Q: The target is an AsnC/Lrp transcription regulator ligand binding domain-containing protein from Nitrososphaerota: MTHTAYVLISCVMGQEHAVLDKIKEIPQIKTALITFGEYDLVAKIQADSSQEMAHIISSQIRQIQKIRSTITLHVV

The starting binder is a nanobody, numbered sequentially along its chain: DVQLVESGGGLVHPGGSLRLSCAASGRTSSIEAMGWFRQAPGKDREFVAAIIPEIGYPYYADSVQGRFTISRDNDKNSVYLQMNSLKPEDTAVYYCAALGEDYTINSPDDYAYWGRGTQVTVSS

Predicted complex (target, then binder):
Amino acid sequence: MTHTAYVLISCVMGQEHAVLDKIKEIPQIKTALITFGEYDLVAKIQADSSQEMAHIISSQIRQIQKIRSTITLHVV
Amino acid sequence: DVQLVESGGGLVHPGGSLRLSCAASGRTSSIEAMGWFRQAPGKDREFVAAIIPEIGYPYYADSVQGRFTISRDNDKNSVYLQMNSLKPEDTAVYYCAALGEDYTINSPDDYAYWGRGTQVTVSS
């Protein structure tokens, strides 16, 4: 069963492309977009389980330097 | 690959409203964002609004925030732009566009698929 989520990412100003490059190294990232407003990036994640999804978000994405905050929107 | 068809343009007085529609067909599963750009005579294309259809998350240019609303109907592979409180400065050809790759949501150069455009004219 494929689980899909979107993580909205706020970056340190001027570091958006550096964070984007790190995000794109994660194999489960299917799409990453540069956006604007409260968040600077959106990453689409697909994983095989909820546990794998939580691990990607907490242990890979949130550990990237120059991220200020994230919010996760799960696709039902 | 992906085809986009706009409708809903027209002539309206200042303060009026119009609703634009854009229907997508073809390989719609490859669409990651859909949106609207506009181009007035003698000007560059400018971003108006976009939406990530899978989550319904919208983006607006500052010049239209609070007046325009983008929405989607995923069953119809369609997006809509409700334009309220129209001003003469909103006069332009409005283009539906779709983004399928990892790029910038408000950059027209990053959108791979484009409709033919629909004219919106706001005049006394």

A: The structures and binding effects that follow all come from computation, with nothing measured in the laboratory.

Q: In the nanobody's CDR1, E32 hydrogen-bonds to and rests against the target's T31, and forms a salt bridge with its K44. Is E32Y likely to be harmful to binding?

A: Yes, likely harmful. The tyrosine lies against the target's Y6, T31, L33, V42 and K44, but the hydrogen bond and salt bridge are gone. Broader packing apparently cannot replace a well-placed carboxylate, so E32 stays.

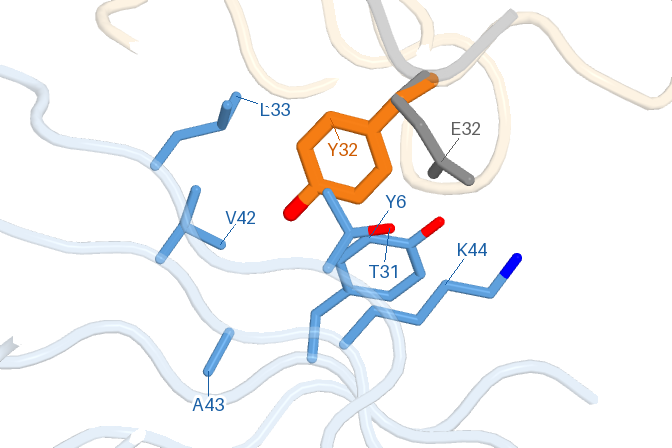
E32Y beside the target's Y6, T31, L33, V42 and K44, with the old side chain gray, the new one orange and target residues blue. In every panel, a dashed line is a polar contact in that particular model; some don't hold up in repeat predictions, and the text doesn't count them.

Q: The binder's L99, in CDR3, sits against the target's L33. Characterise the effect of L99V on binding.

A: Unfavourable: predicted binding suffers. Valine keeps no steady contact with the target, although the binder's Y103 now meets the target's L33. Being a carbon shorter, valine probably lacks the reach for this hydrophobic contact. The edit is dropped.

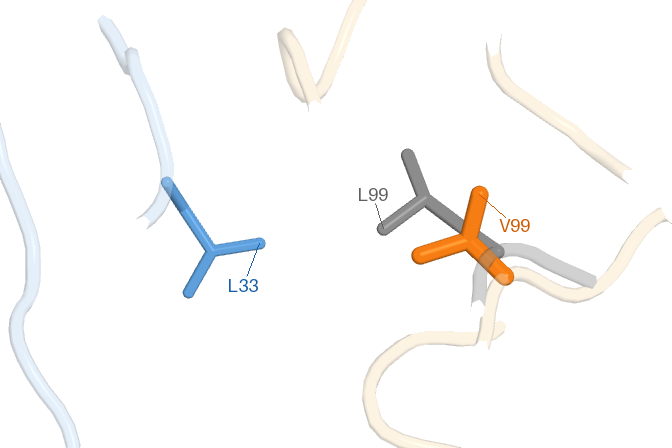
L99V with the target's L33.

Q: D102, in CDR3, lies against the target's K24 and T31, forms a salt bridge with that lysine and hydrogen-bonds to the target's backbone at A32. Does D102S push affinity up or down?

A: Neither direction, the predictions suggest. Serine only grazes the target's A32 and L33, and the binder's T104 loses its contact with the target's I34. The contacts alone don't explain why so much can go; perhaps the salt bridge barely repays the cost of taking its charges out of water. With no gain, the parent sequence keeps D102.

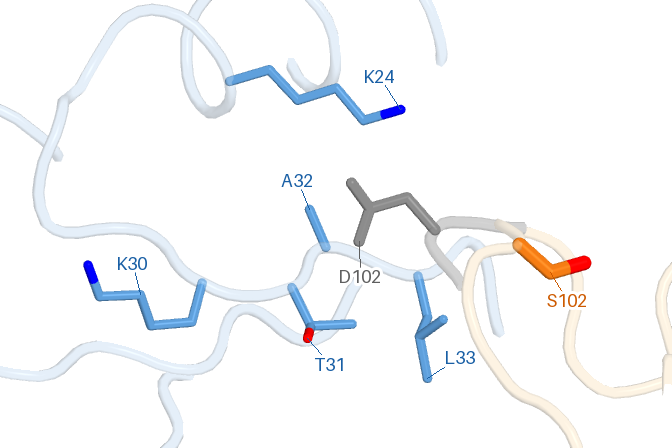
D102S with the target's K24, K30, T31, A32 and L33.

Q: Back to the binder's L99 and its contact with the target's L33. Is L99I likely to hurt binding?

A: Yes, it is predicted to. Isoleucine only brushes the target's L33. It matches leucine in size but, like valine, branches next to the backbone, which suggests that this contact depends on leucine's shape. L99 remains.

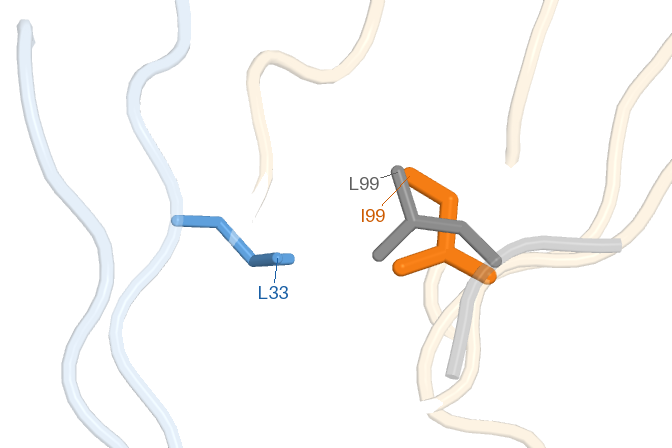
L99I with the target's L33.

Q: In CDR2, I52 nestles against the target's Y6 and V42. How would you characterise the effect of I52P?

A: Strongly unfavourable: predicted binding suffers badly. The design has no reliable bound arrangement, so its contacts cannot be described. Proline offers less hydrophobic reach and restricts the backbone, and either could unsettle CDR2 on the target's strands. The edit is discarded.

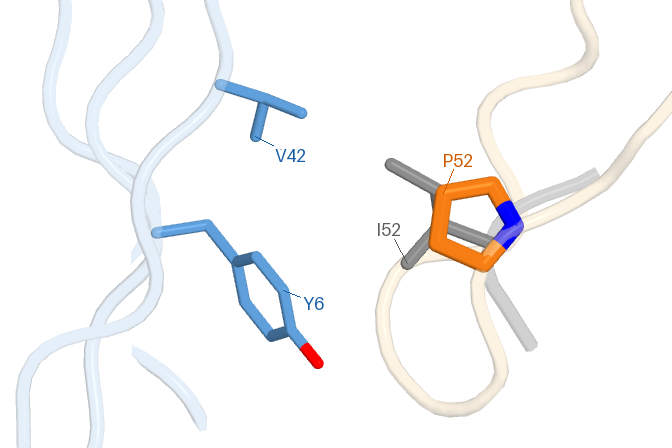
I52P with the target's Y6 and V42.

Q: E54, also in CDR2, hydrogen-bonds to the target's Y6, touches its Y6 and V75, and pairs with the charge of its K44. I'd welcome your opinion on whether E54W moves affinity up or down.

A: Far down, by prediction. Tryptophan retains only the packing against the target's Y6. As at binder position 32, an aromatic ring has displaced an acidic partner of the target's K44, and losing that charge pairing along with the hydrogen bond probably accounts for much of the damage. E54 stays.

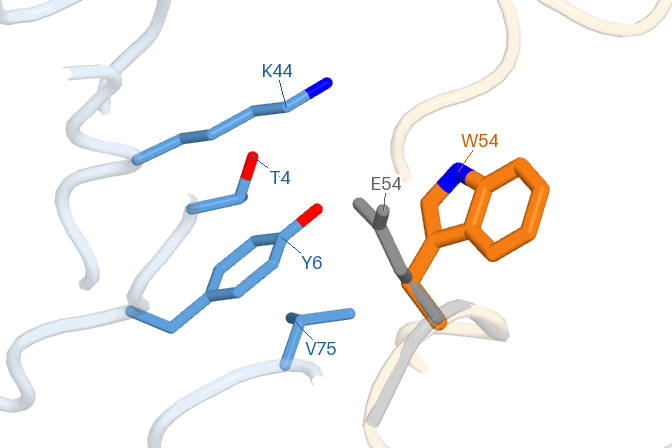
E54W with the target's T4, Y6, K44 and V75.

Q: E101, in CDR3, makes only glancing contact with the target's T31 and L33. Is E101G likely to be harmful?

A: No, likely beneficial. Glycine has the same faint contacts, so they don't explain the gain. Removing the side chain may let the loop take a more comfortable backbone shape. E101G joins the parent sequence.

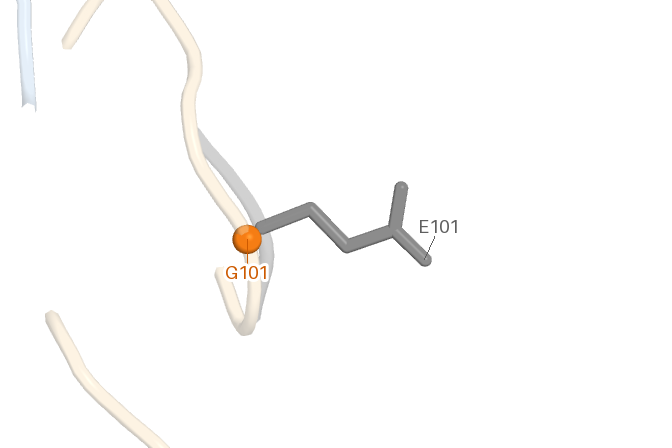
E101G, with no target residue near enough to be drawn.

Q: Y103, in CDR3, makes a backbone-to-backbone hydrogen bond with the target's I34. Characterise the effect of Y103W on the new parent sequence.

A: Unfavourable: modelled binding weakens. The backbone bond survives, and the larger ring gains no steady contact. The extra bulk may be awkward for the loop, though the contacts show no clear cause. The edit is left out.

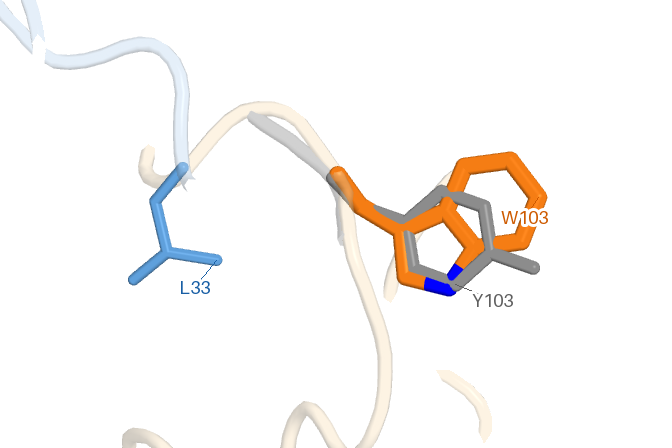
Y103W with the target's L33.

Q: And would Y103L, at that same backbone link to the target's I34, send affinity up or down?

A: Neither, it seems: predicted affinity is about level with the parent sequence. Leucine makes the same backbone bond, which suggests that the aromatic ring contributes little. The parent sequence is unchanged.

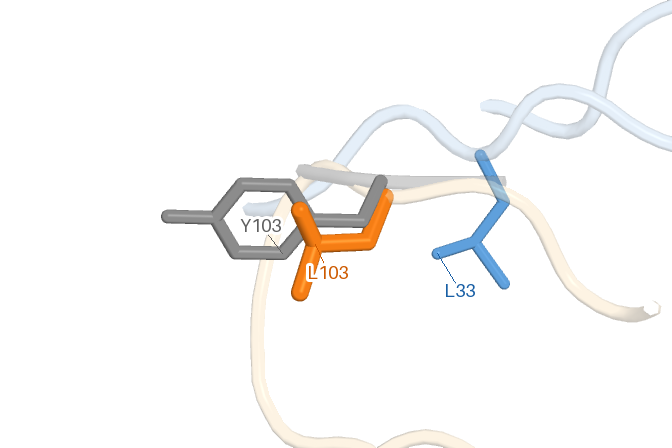
Y103L with the target's L33.

Q: I105, in CDR3, also bonds backbone to backbone with the target's I34, and leans on its loop residues T35 and F36. Is I105M likely to harm binding?

A: Yes, likely very harmful. The nanobody shifts on the target, and methionine lies against the target's H17 and I34 without the backbone bond. The binder's Y57 picks up the target's V42, but the binder loses its hydrogen bond from E32 to the target's T31, its Y59 contact with the target's F36 and its D102 salt bridge to the target's K24. Isoleucine's compact, branched shape probably anchors CDR3 in a way that a flexible chain cannot, and it stays.

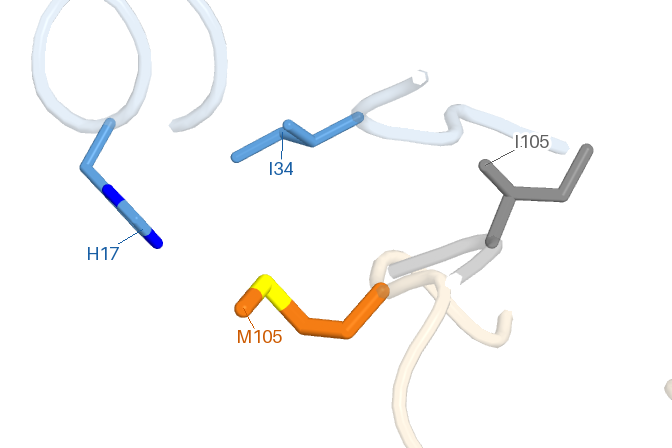
I105M with the target's H17 and I34, the old binder overlaid on the new pose.

Q: Y57, in CDR2, rests on the target's L8. What effect do you expect from Y57L?

A: A favourable one: predicted binding improves. Leucine touches the same target residue, so the gain has no obvious new contact behind it. A smaller, wholly nonpolar side chain may fit this hydrophobic spot more easily than a ring bearing a hydroxyl. The parent sequence now carries Y57L/E101G.

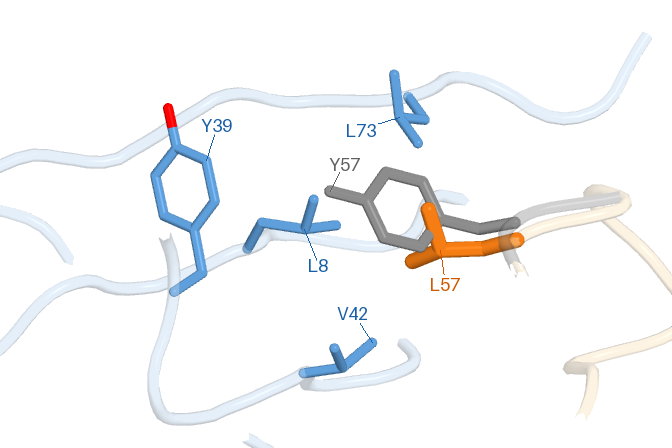
Y57L with the target's L8, Y39, V42 and L73.

Q: Returning to the binder's I105, with its backbone bond to the target's I34 and its packing on T35 and F36 there, does I105F raise or lower affinity?

A: It lowers predicted affinity sharply. Phenylalanine keeps the backbone bond and touches the target's L33 and T35, but no longer its F36. The binder's I52 also loses a contact it has with the target's L33 in the parent sequence. Methionine gives up the target's F36 too, so the site seems to need isoleucine's shape as well as its hydrophobicity. The edit is dropped.

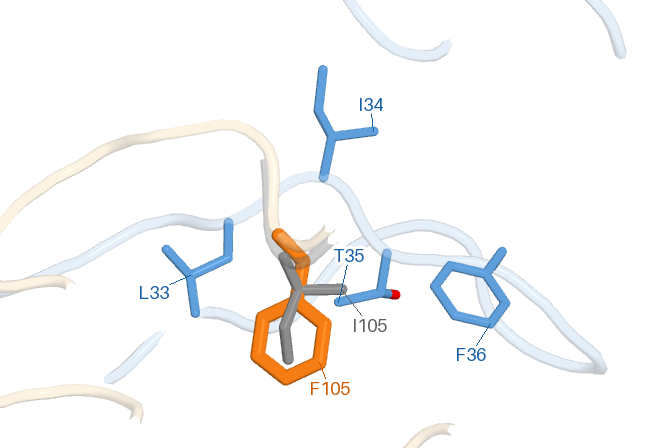
I105F with the target's L33, I34, T35 and F36.

Q: In the parent sequence, I52 of CDR2 sits against the target's Y6, L33 and V42. Is I52N likely to be harmful?

A: Yes, severely so in the prediction. Asparagine just skims the target's Y6 and loses the rest. A polar amide is a poor partner for that greasy patch, and together with the proline result this suggests that the position needs a substantial hydrophobic side chain. I52 is kept.

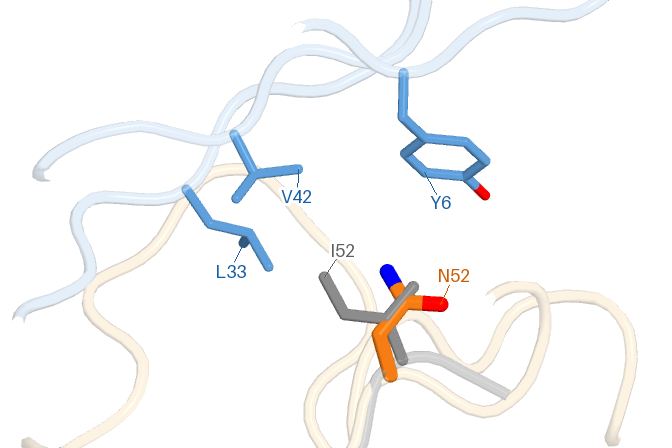
I52N with the target's Y6, L33 and V42.

Q: The binder's D102 still has its salt bridge to the target's K24, its contact with the target's T31 and its hydrogen bond to the target's A32 backbone. Characterise the effect of D102M.

A: Unfavourable: computed binding suffers. Methionine spreads across the target's K24, I29, T31 and A32, and the binder's Y103 adds a backbone bond to the target's A32, but aspartate's polar links are gone. Since serine gives up the charge without a predicted penalty, the likelier problem is a long nonpolar chain where a short polar one fits. D102 remains.

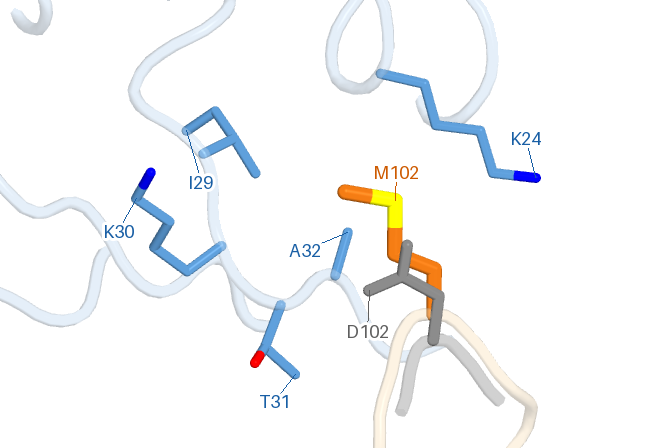
D102M with the target's K24, I29, K30, T31 and A32.

Q: G101, in CDR3, lies just within reach of the target's T31 and L33. In your opinion, does G101L take affinity up or down?

A: Down, as modelled. Leucine's contacts are just as faint, although the binder's D102 now rests against the target's A32. Glycine comes out ahead of both a charged and a hydrophobic residue here, which points to backbone freedom or lack of bulk as its advantage. G101 stays.

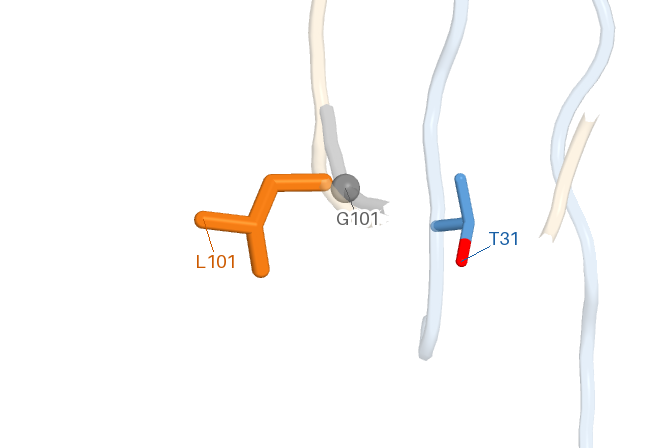
G101L with the target's T31.

Q: The binder's Y103 holds the target's I34 through a bond between their backbones. Is Y103G likely to be harmful?

A: No, likely beneficial. Glycine's backbone hydrogen-bonds to the target's backbone at both A32 and I34. The binder's L99 regains its packing on the target's L33, while the binder's D102 slips off the target's T31. With tryptophan worse and leucine level, the inference is that this position works through its main chain, and that glycine lets it settle along the target's strand. Y103G is carried forward.

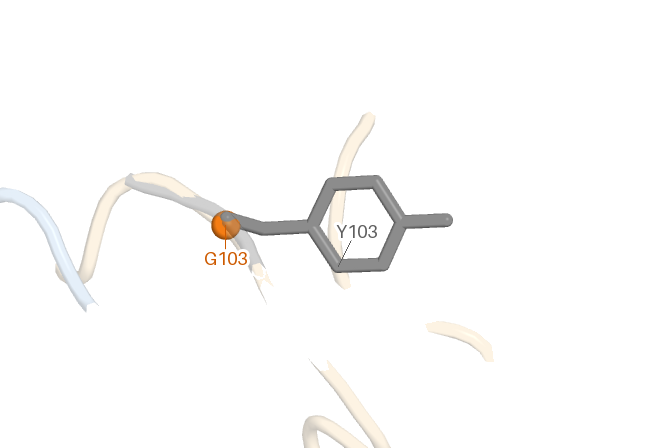
Y103G, with no target residue close enough to be shown.

Q: Which design is best overall?

A: The one carrying Y57L/E101G/Y103G. It is predicted to bind far better than the starting nanobody, and its interface is modelled with confidence. Its sequence is: DVQLVESGGGLVHPGGSLRLSCAASGRTSSIEAMGWFRQAPGKDREFVAAIIPEIGLPYYADSVQGRFTISRDNDKNSVYLQMNSLKPEDTAVYYCAALGGDGTINSPDDYAYWGRGTQVTVSS

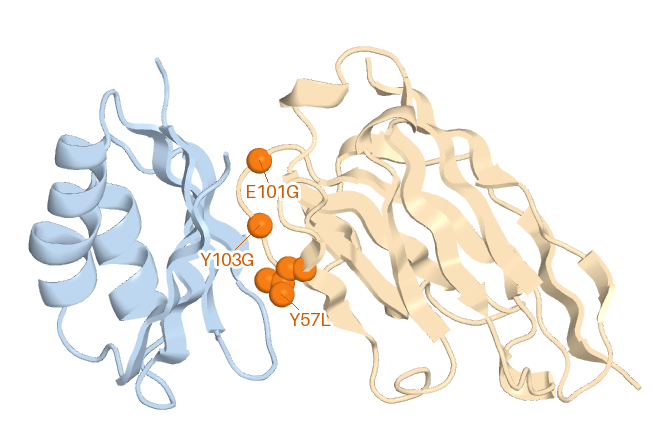
The whole final complex, with the target pale blue, the binder pale orange and the side chains that differ from the start as orange spheres.

Q: What does this target want from a binder?

A: The predictions favour a CDR3 that pairs its backbone with the target's strand at A32 and I34, with glycine at binder positions 101 and 103. They favour acidic residues at binder positions 32 and 54, which share the target's K44 and hydrogen-bond to its T31 and Y6 respectively. Binder position 102, near the target's K24, seems to suit a short polar residue, charged or not.

The hydrophobic contacts appear to depend on shape: isoleucine at binder position 52 for the target's Y6, L33 and V42, leucine at 57 for its L8, leucine at 99 for its L33, and isoleucine at 105 for its T35 and F36. The binder's F47, Y59 and N106 also meet the target's F36, though no edit probes them.

The predictions argue against aromatic replacements for the binder's E32 and E54, proline or asparagine at 52, branching next to the backbone at 99, added bulk at 101 to 103, and methionine or phenylalanine at 105. Every predicted gain here comes from a smaller side chain at a position that has no side-chain hydrogen bond or salt bridge with the target to lose.